Substitutions in a nanobody designed against a Microbacterium HNH endonuclease motif protein

The target was an HNH endonuclease signature motif containing protein from Microbacterium, or possibly one domain of it: MLSPRNRGDSSATRRASMSSAIPAKVRRAVAERSGGQCERCFSAGPLELHHRKFRSRGGKHTVENLVALCGWGNHTGCHGKAHTDGDGGWSVHSWDNPRHIPVRDDAGRLWWLLPNATRQEVTEPPF

The starting binder was a nanobody (VHH): DVQLVESGGGLVQPGGSLRLSCAASESSLSRYVIAWYRQGPGEQRELVAVIFSGGSTYYADSVKGRFTISRDNAKNMVYLLMSNLRPEDTAVYYCNRLTPDPWGQGTQVTVSS

Co-folded model of the target and the binder:
């Protein structure tokens, strides 16, 4: 039996090896990268964090996988678009590495999302 | 195991057109982001165009309005239609899945009068 209390991390509040909550450091880093604006359309309204590779597909709580998007509850705004049609890198497949899949914003620019919580306009291959 | 093969290059006059092809022998291209890059003499490889799996596209400023990237899923092909070609477009053109796969041999495009 795999009891969360038996797994010995420094935080006994974790019930499984994978946290369902995005760490505060990661949330802050993505917010700082976004500058308080939707990373796709630049709306300054309320933002939600979206996993480009869905957690159900093995997506992780990383700055290269997470984007700040406008909209509510996976149904409206750019967040809703990412769930219904994630074209342009806003959702990716289970076999993709989010670091290797750029995003295309509504201004037509293409960006790598880097592990240091910055974005870099794509001009050369990532390797 | 995945090999991308570029073809369709050649010698063309300024103002002319060519269509480049990107083919894969063993894996579906339809699920991948595909990019065209080019490398001119003595230059670094530069991004030309991208097509996402959902059909969204991107073009470098130097080719916008002249080049069109497209995908034919039935033939498992990605194309780069190049129109109104200029001498500055002379380069070896490569396609890539934006993964650390080996680059192919590329296809030479030479725009010269």
């Amino acid at each position: 039996m795999l009891s969360p209390r038996n797994r010995g991390d420094s935080s006994a509040t974790r019930r499984a090896s994978m946290s369902s909550a995005i760490p505060a450091k990661v949330r802050r880093a993505v917010a700082e990268r976004s500058g308080g604006q939707c990373e796709r359309c630049f709306s300054a309204g309320p933002l939600e964090l979206h996993h480009r590779k869905f957690r159900s597909r093995g997506g992780k709580h990383t700055v290269e996988n997470l984007v700040a998007l406008c909209g509510w509850g996976n149904h409206t705004g750019c967040h809703g678009k990412a769930h219904t049609d994630g074209d342009g890198g806003w959702s990716v497949h289970s076999w993709d590495n989010p670091r290797h899949i750029p995003v295309r914003d509504d201004a037509g620019r293409l960006w790598w999302l880097l592990p240091n919580a910055t974005r870099q306009e794509v001009t050369e291959p990532p390797f | 195991d995945v090999q991308l093969v570029e073809s369709g290059g050649g010698l063309v006059q300024p103002g002319g057109s060519l269509r480049l092809s990107c083919a894969a022998s063993e894996s579906s291209l339809s699920r991948y982001v595909i990019a065209w890059y080019r490398q001119g003499p003595g230059e670094q490889r530069e991004l030309v165009a991208v097509i996402f799996s959902g059909g969204s596209t991107y073009y470098a400023d130097s080719v916008k309005g002249r080049f069109t990237i497209s995908r034919d899923n039935a033939k498992n092909m990605v194309y780069l239609l190049m129109s109104n070609l200029r001498p500055e477009d002379t380069a070896v053109y490569y396609c890539n899945r934006l993964t650390p796969d080996p680059w192919g041999q590329g296809t030479q495009v030479t725009v010269s009068s």

Residues were numbered sequentially along each chain, without an antibody numbering scheme. The site lay toward the target's C-terminus and took in a loop around Asp87, a short helix bearing His100, strands bearing Arg104, Leu110 and Trp112, and the tail from Val122 to Phe127. The nanobody's CDR2 faced the Asp87 loop and the strands, CDR1 touched Trp95 and Ile101, and CDR3 and part of the framework lay against Trp112 and the tail. All structures were computed, and the effect of each substitution was inferred from a predicted interface, with nothing measured.

The first mutant had asparagine in place of Gly55 and aspartate in place of Ser56, both in CDR2, and was predicted to bind more tightly than the starting design. Both positions kept their backbone hydrogen bonds to the target's Asp87, and Asp56 added a salt bridge with the target's Arg104. That charge pair was a plausible source of the gain, although the substitutions were made together. This mutant became the current lead.

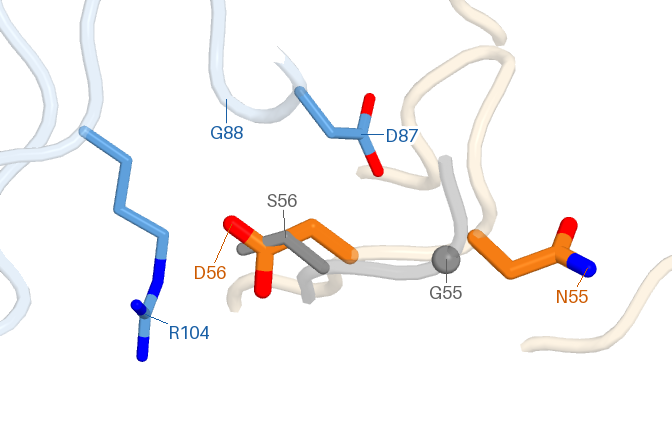
Asparagine in place of Gly55 and aspartate in place of Ser56 near the target's Asp87, Gly88 and Arg104, with old side chains gray, new ones orange and target residues blue. Dashes in these pictures mark polar contacts in a single prediction; the text goes by what most predictions agree on, which may be fewer bonds.

Serine in place of Asp56, with Asn55 retained, was predicted to weaken binding. Serine made its own hydrogen bond to the target's Asp87 but could not form the salt bridge with Arg104. This single reversion supported a contribution from the aspartate, which stayed in the current lead.

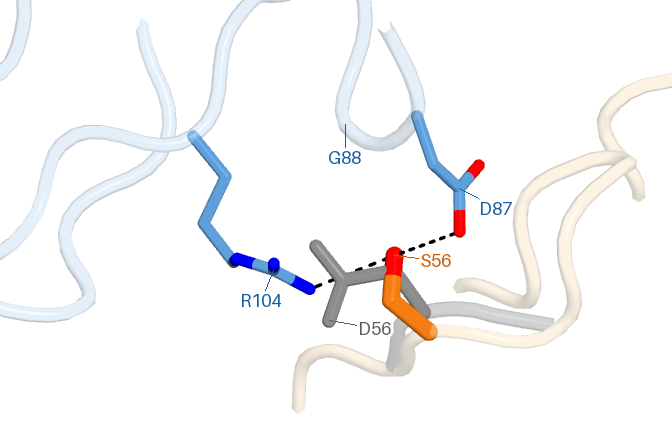
Serine in place of Asp56, with the target's Asp87, Gly88 and Arg104.

Glutamate in place of Thr57, in CDR2, left predicted affinity about the same and was not adopted. The backbone of Thr57 had hydrogen-bonded to the target's Arg104, whereas Glu57 only grazed that residue. An additional acid in this neighborhood did not yield another salt bridge.

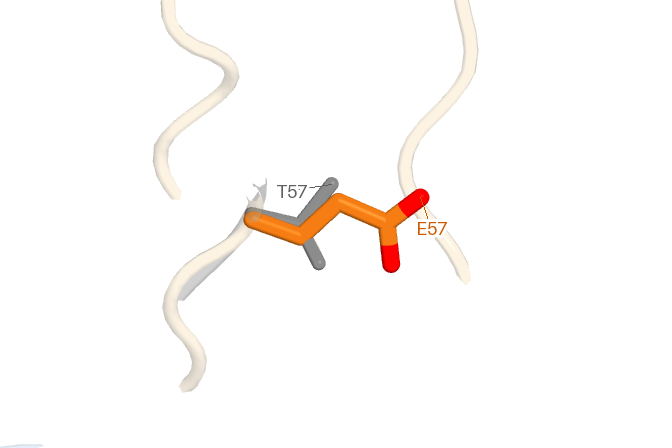
Glutamate in place of Thr57, with no target residue close enough to be drawn.

With asparagine in place of Tyr58, also in CDR2, predicted binding was far weaker. The tyrosine had rested against the target's Leu110. Asparagine still reached Leu110, and it added a contact with Arg104 and a hydrogen bond to the backbone of Gly108. A small polar amide was probably a poor replacement for an aromatic ring over a leucine, whatever else it touched.

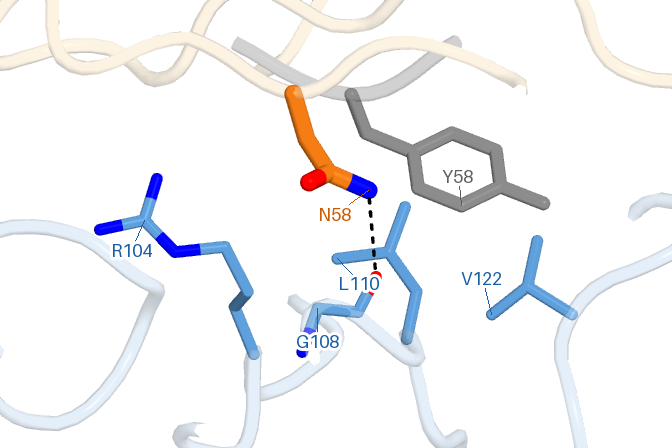
Asparagine in place of Tyr58, with the target's Arg104, Gly108, Leu110 and Val122.

Combining valine in place of Asn55 with asparagine in place of Tyr58 gave a large predicted loss. The nanobody could not be placed reliably, so nothing could be said of the backbone bond from position 55 to the target's Asp87. Since Asn58 alone had been very costly, the effect of valine remained unknown.

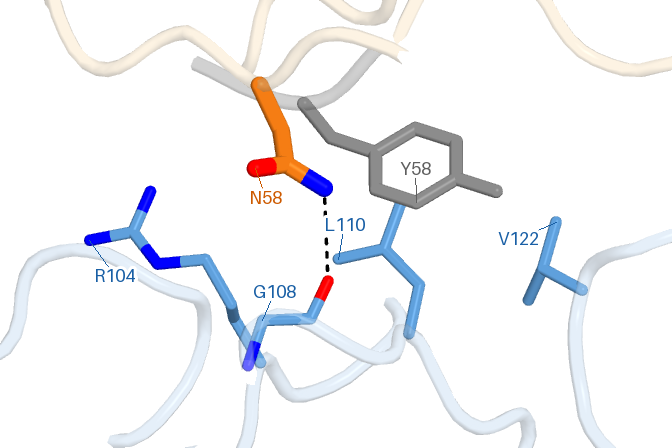
Asparagine in place of Tyr58, shown beside the target's Arg104, Gly108, Leu110 and Val122.

A CDR2 mutant with serine in place of Phe52 and aspartate in place of Thr57 was predicted to bind far more weakly. Its position on the target was uncertain. Phe52 had lain among the target's Gly88, Gly89, Pro102, Arg104 and Leu110, a surface too broad for serine to cover. As another acid had been tolerated at position 57, loss of the ring was the likelier cause, though it was not isolated here.

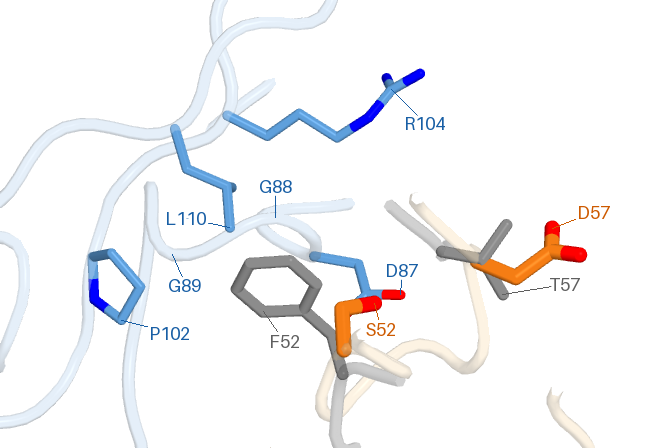
Serine in place of Phe52 and aspartate in place of Thr57, laid onto the earlier design's pose, with target residues including Gly88, Pro102, Arg104 and Leu110.

Predicted affinity was lower with leucine in place of Arg31 in CDR1 and lysine in place of Ser53 in CDR2. Leu31 kept the contact with the target's Trp95 and added a backbone hydrogen bond to it. Lys53, like the serine, hydrogen-bonded to the target's His93, and it also formed a salt bridge with Asp96. These apparently favorable contacts did not explain the loss.

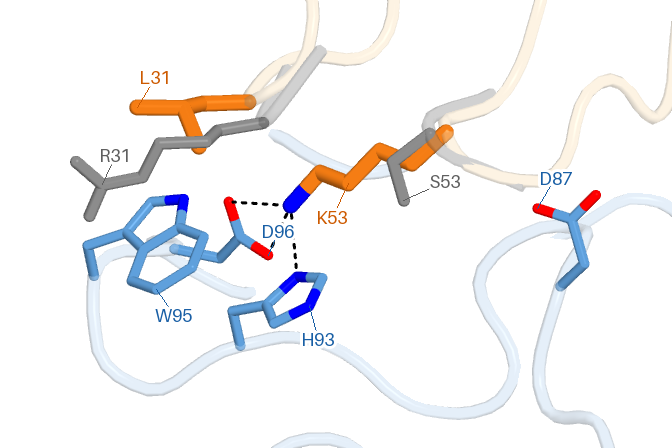
Leucine in place of Arg31 and lysine in place of Ser53, with the target's Asp87, His93, Trp95 and Asp96.

Aspartate in place of Tyr32 in CDR1, together with valine in place of Leu98 in CDR3, was predicted to weaken binding greatly. No dependable binding arrangement emerged. In the current lead, Tyr32 had no persistent target contact, while Leu98 lay against the target's Pro102 and Trp112. Valine may have been too short for that hydrophobic patch, or aspartate may have unsettled CDR1.

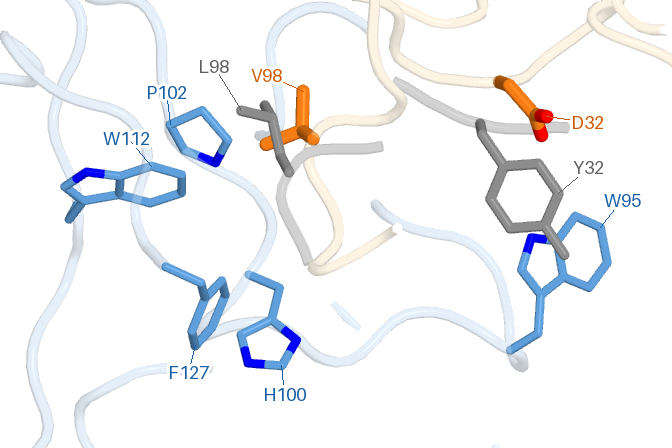
Aspartate in place of Tyr32 and valine in place of Leu98, with the target's Trp95, His100, Pro102, Trp112 and Phe127.

Arginine in place of Gly54 in CDR2 and tryptophan in place of Thr99 in CDR3 together produced a predicted gain. Arg54 kept the backbone hydrogen bond to the target's Asp87 and also lay against that residue. Thr99 had only skimmed the target's His100 and Phe127, whereas Trp99 hydrogen-bonded to His100 and nestled against it, Trp112, Pro126 and Phe127. The large indole appeared well suited to this ring-rich surface, but the credit could not be divided between the substitutions.

Elsewhere, the binder's Leu47 and Pro100 gained contacts with the target's Thr123 and Pro126, respectively, while its Phe52 lost touch with the target's Gly89 and Arg104. Both substitutions were carried into the current lead.

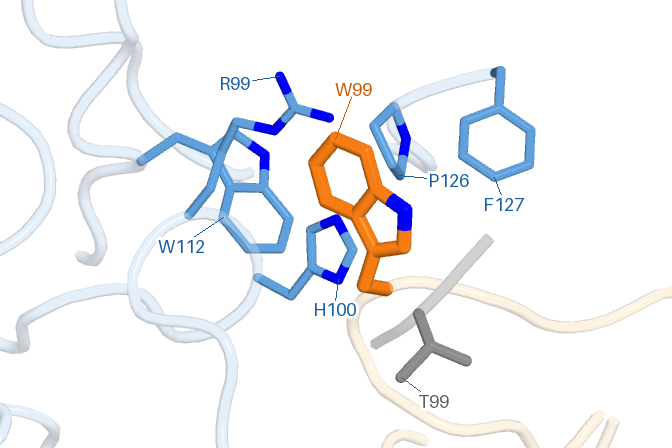
Tryptophan in place of Thr99, with the target's Arg99, His100, Trp112, Pro126 and Phe127.

Isoleucine in place of Leu98 was predicted to strengthen binding, and this mutant became the current lead. Isoleucine met the same target residues as leucine, Pro102 and Trp112. In CDR2, however, Phe52 regained the target's Gly89 and Arg104, and Tyr58 reached Gly108. The different branching of an equally large side chain may have let the whole nanobody sit more snugly.

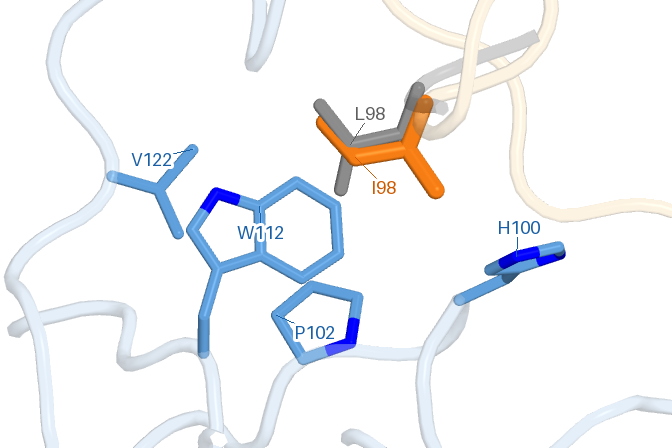
Isoleucine in place of Leu98, with the target's His100, Pro102, Trp112 and Val122.

A large predicted loss followed from isoleucine in place of Phe52. The ring had covered the target's Gly88, Gly89, Arg104 and Leu110, and without it the nanobody had no well-defined position. Glycines leave the backbone exposed, and a flat ring could probably lie closer to them than a branched aliphatic side chain could.

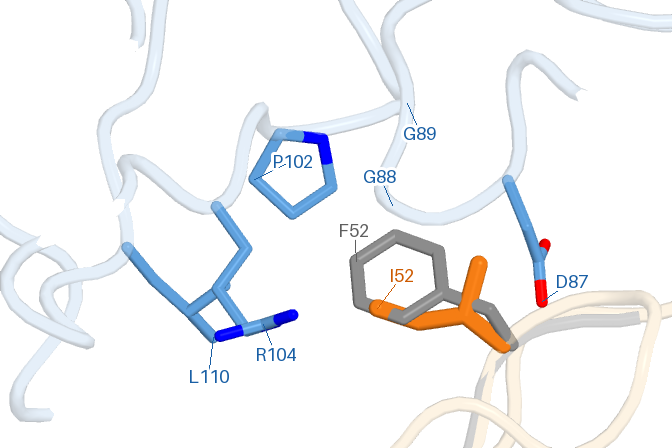
Isoleucine in place of Phe52, laid onto the earlier design's pose, with target residues including Gly88, Gly89, Arg104 and Leu110.

With tyrosine in place of Ser53 and glycine in place of Asp56, predicted binding was essentially unchanged. Tyr53 gave up the hydrogen bond to the target's His93 but lay against His93 and Asp96, hydrogen-bonded to Asp96 and made a backbone bond to Asp87. Gly56 kept only its backbone bond to Asp87, losing the Arg104 salt bridge, and the binder's Phe52 slipped off the target's Gly89. Gains at position 53 may have offset losses at 56. The current lead was retained.

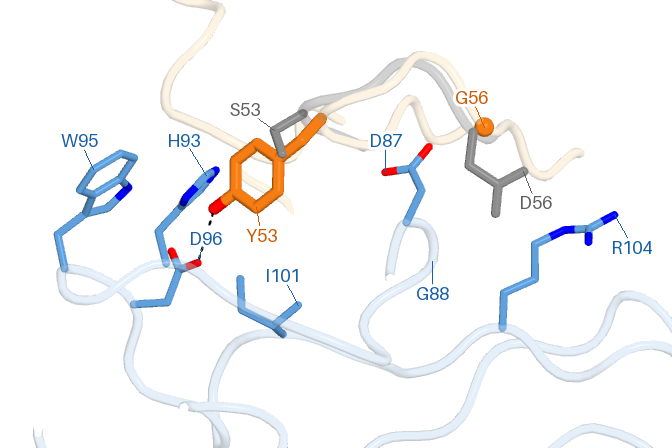
Tyrosine in place of Ser53 and glycine in place of Asp56, with target residues including Asp87, His93, Asp96 and Arg104.

The mutant carrying glycine in place of Asn55 and phenylalanine in place of Trp99 was predicted to bind more weakly. Gly55 preserved the backbone bond to the target's Asp87. Phe99 still met the target's His100, Trp112 and Pro126, but it no longer reached Phe127 and lacked the ring nitrogen needed to hydrogen-bond to His100. The contacts pointed to position 99, though a more flexible backbone at 55 could also have contributed.

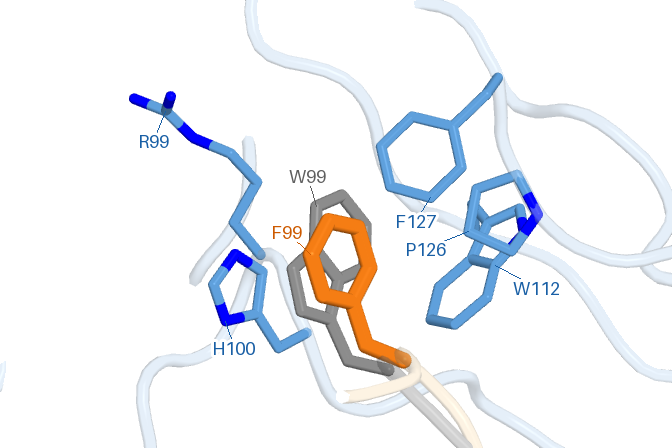
Phenylalanine in place of Trp99, with the target's Arg99, His100, Trp112, Pro126 and Phe127.

Leucine in place of Phe52 made predicted affinity far lower. As with isoleucine, the complex could not be modelled with confidence. Hydrophobicity alone appeared insufficient for the surface formed by the target's Gly88, Gly89, Arg104 and Leu110.

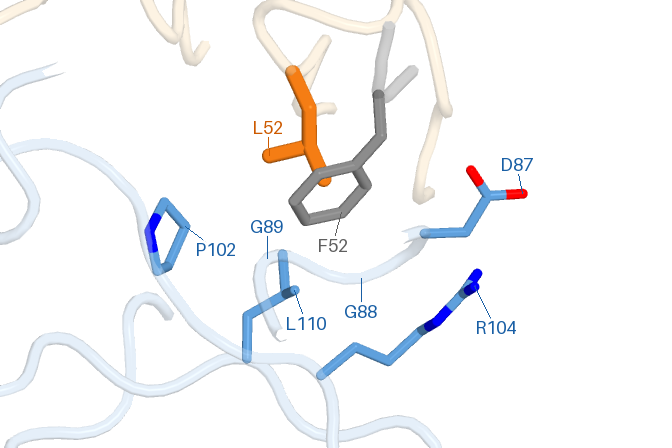
Leucine in place of Phe52, with target residues including Gly88, Gly89, Arg104 and Leu110.

Predicted binding was also far weaker when leucine in place of Phe52 was paired with leucine in place of Arg54. In the current lead, Arg54 formed a salt bridge with the target's Asp85 in addition to its contacts with Asp87, and leucine had no charge to offer this acidic loop. The mutant's placement was unreliable, but Leu52 alone had been enough for that, so the cost of Leu54 could not be judged.

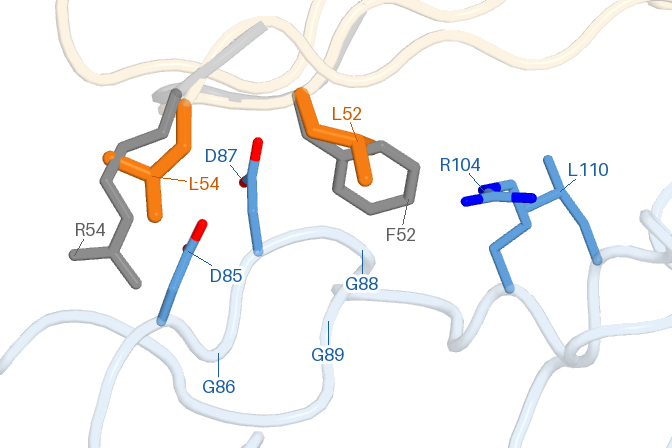
Leucine in place of both Phe52 and Arg54, laid onto the earlier design's pose, with target residues including Asp85, Asp87, Arg104 and Leu110.

Threonine in place of Ser53 and glutamate in place of Pro100, in CDR3, brought a large predicted loss. Despite its hydroxyl, Thr53 lost the hydrogen bond to the target's His93 and made only glancing contact there and at Asp87. The binder's Pro100 had rested on the target's Pro126 and Phe127, whereas glutamate, a poor match for those nonpolar rings, scarcely reached Phe127. The binder's Val33 also parted from the target's Ile101. Either substitution could have been responsible.

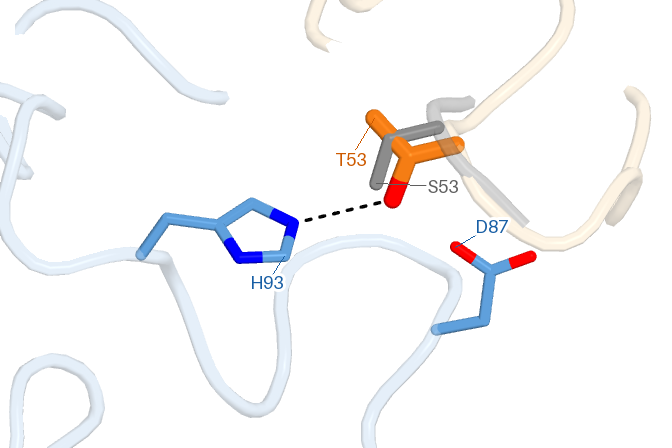
Threonine in place of Ser53, with the target's Asp87 and His93.

Lysine in place of Asp56 was predicted to weaken binding sharply. It kept the contacts with the target's Asp87 and Gly88, but the salt bridge gave way to a positive charge close to the target's Arg104 and Arg40. The binder's Phe52 and Tyr58 also lost the target's Gly89 and Gly108, respectively. Charge repulsion plausibly explained why lysine cost more than neutral serine had in an earlier lead.

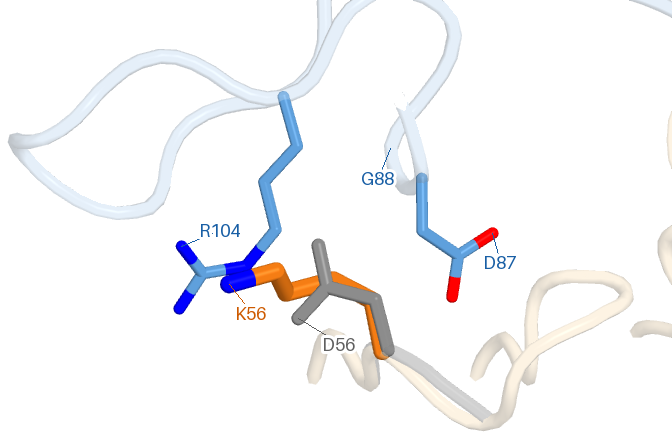
Lysine in place of Asp56, with the target's Asp87, Gly88 and Arg104.

With serine in place of Arg54, the nanobody was predicted to bind far more weakly. It had no trustworthy placement, and serine could supply neither the salt bridge to the target's Asp85 nor a long side chain to lie along Asp87. This suggested a real role for the arginine. Earlier leads had been accommodated with glycine here, however, so the missing charge might not have been the whole explanation.

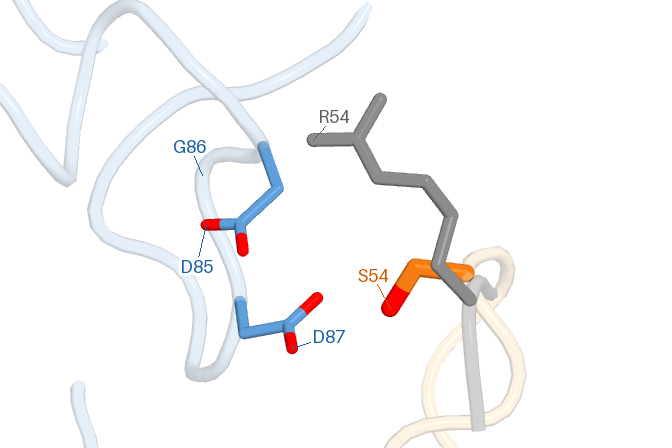
Serine in place of Arg54, with the target's Asp85, Gly86 and Asp87.

Alanine in place of Ser53 gave much lower predicted affinity. Removing the hydroxyl abolished the hydrogen bond to the target's His93 and left only faint contact with His93 and Asp87. A new hydrogen bond from the binder's Arg54 to the backbone of the target's Asp85 did not compensate. Position 53 appeared to need a well-placed polar contact, which tyrosine may have found at the target's Asp96 instead.

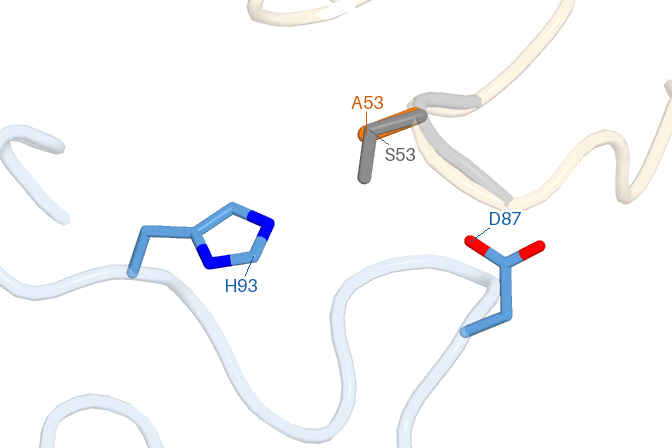
Alanine in place of Ser53, with the target's Asp87 and His93.

The best design overall was the lead established by isoleucine in place of Leu98. It differed from the start at Arg54, Asn55, Asp56, Ile98 and Trp99, had a confidently modelled interface, and was predicted to bind far more tightly than the starting nanobody.

Its sequence was: DVQLVESGGGLVQPGGSLRLSCAASESSLSRYVIAWYRQGPGEQRELVAVIFSRNDTYYADSVKGRFTISRDNAKNMVYLLMSNLRPEDTAVYYCNRIWPDPWGQGTQVTVSS

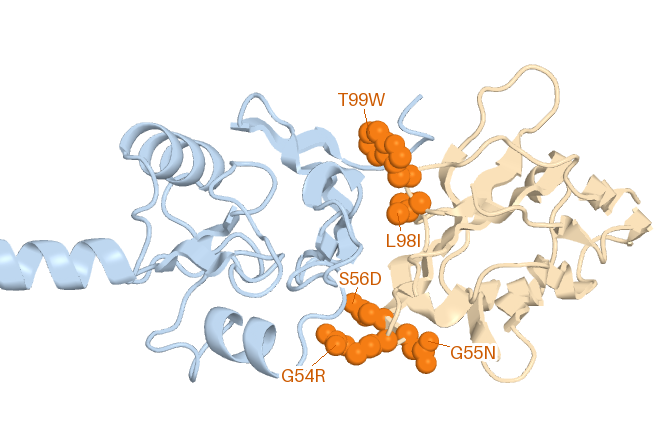
The whole final complex, with the target pale blue, the binder pale orange and the side chains that differ from the start as orange spheres.

In CDR2, the predictions favored a phenylalanine ring at position 52 over the target's Gly88, Gly89 and Leu110, and a tyrosine ring at 58 against Leu110. Between them, they favored serine at 53 to hydrogen-bond to the target's His93, arginine at 54 beside Asp85 and Asp87, and aspartate at 56 opposite Arg104. Binder positions 54 to 56 also held the target's Asp87 through backbone hydrogen bonds, while 57 tolerated glutamate without benefit.

In CDR3, the predictions favored isoleucine over leucine at 98, against the target's Pro102 and Trp112. Tryptophan at 99 and proline at 100 suited the target's His100, Pro126 and Phe127, although neither was tested alone. The framework contacts with the target's tail were present in the final design, but those binder residues were never varied.

The predictions argued against aliphatic residues at 52, alanine at 53, serine at 54, a positive charge at 56 and a small polar residue at 58. Extra hydrogen bonds or salt bridges did not guarantee a predicted gain, and the favored binder combined matched charges around the target's Asp87 loop with close-fitting rings on the neighboring nonpolar surfaces.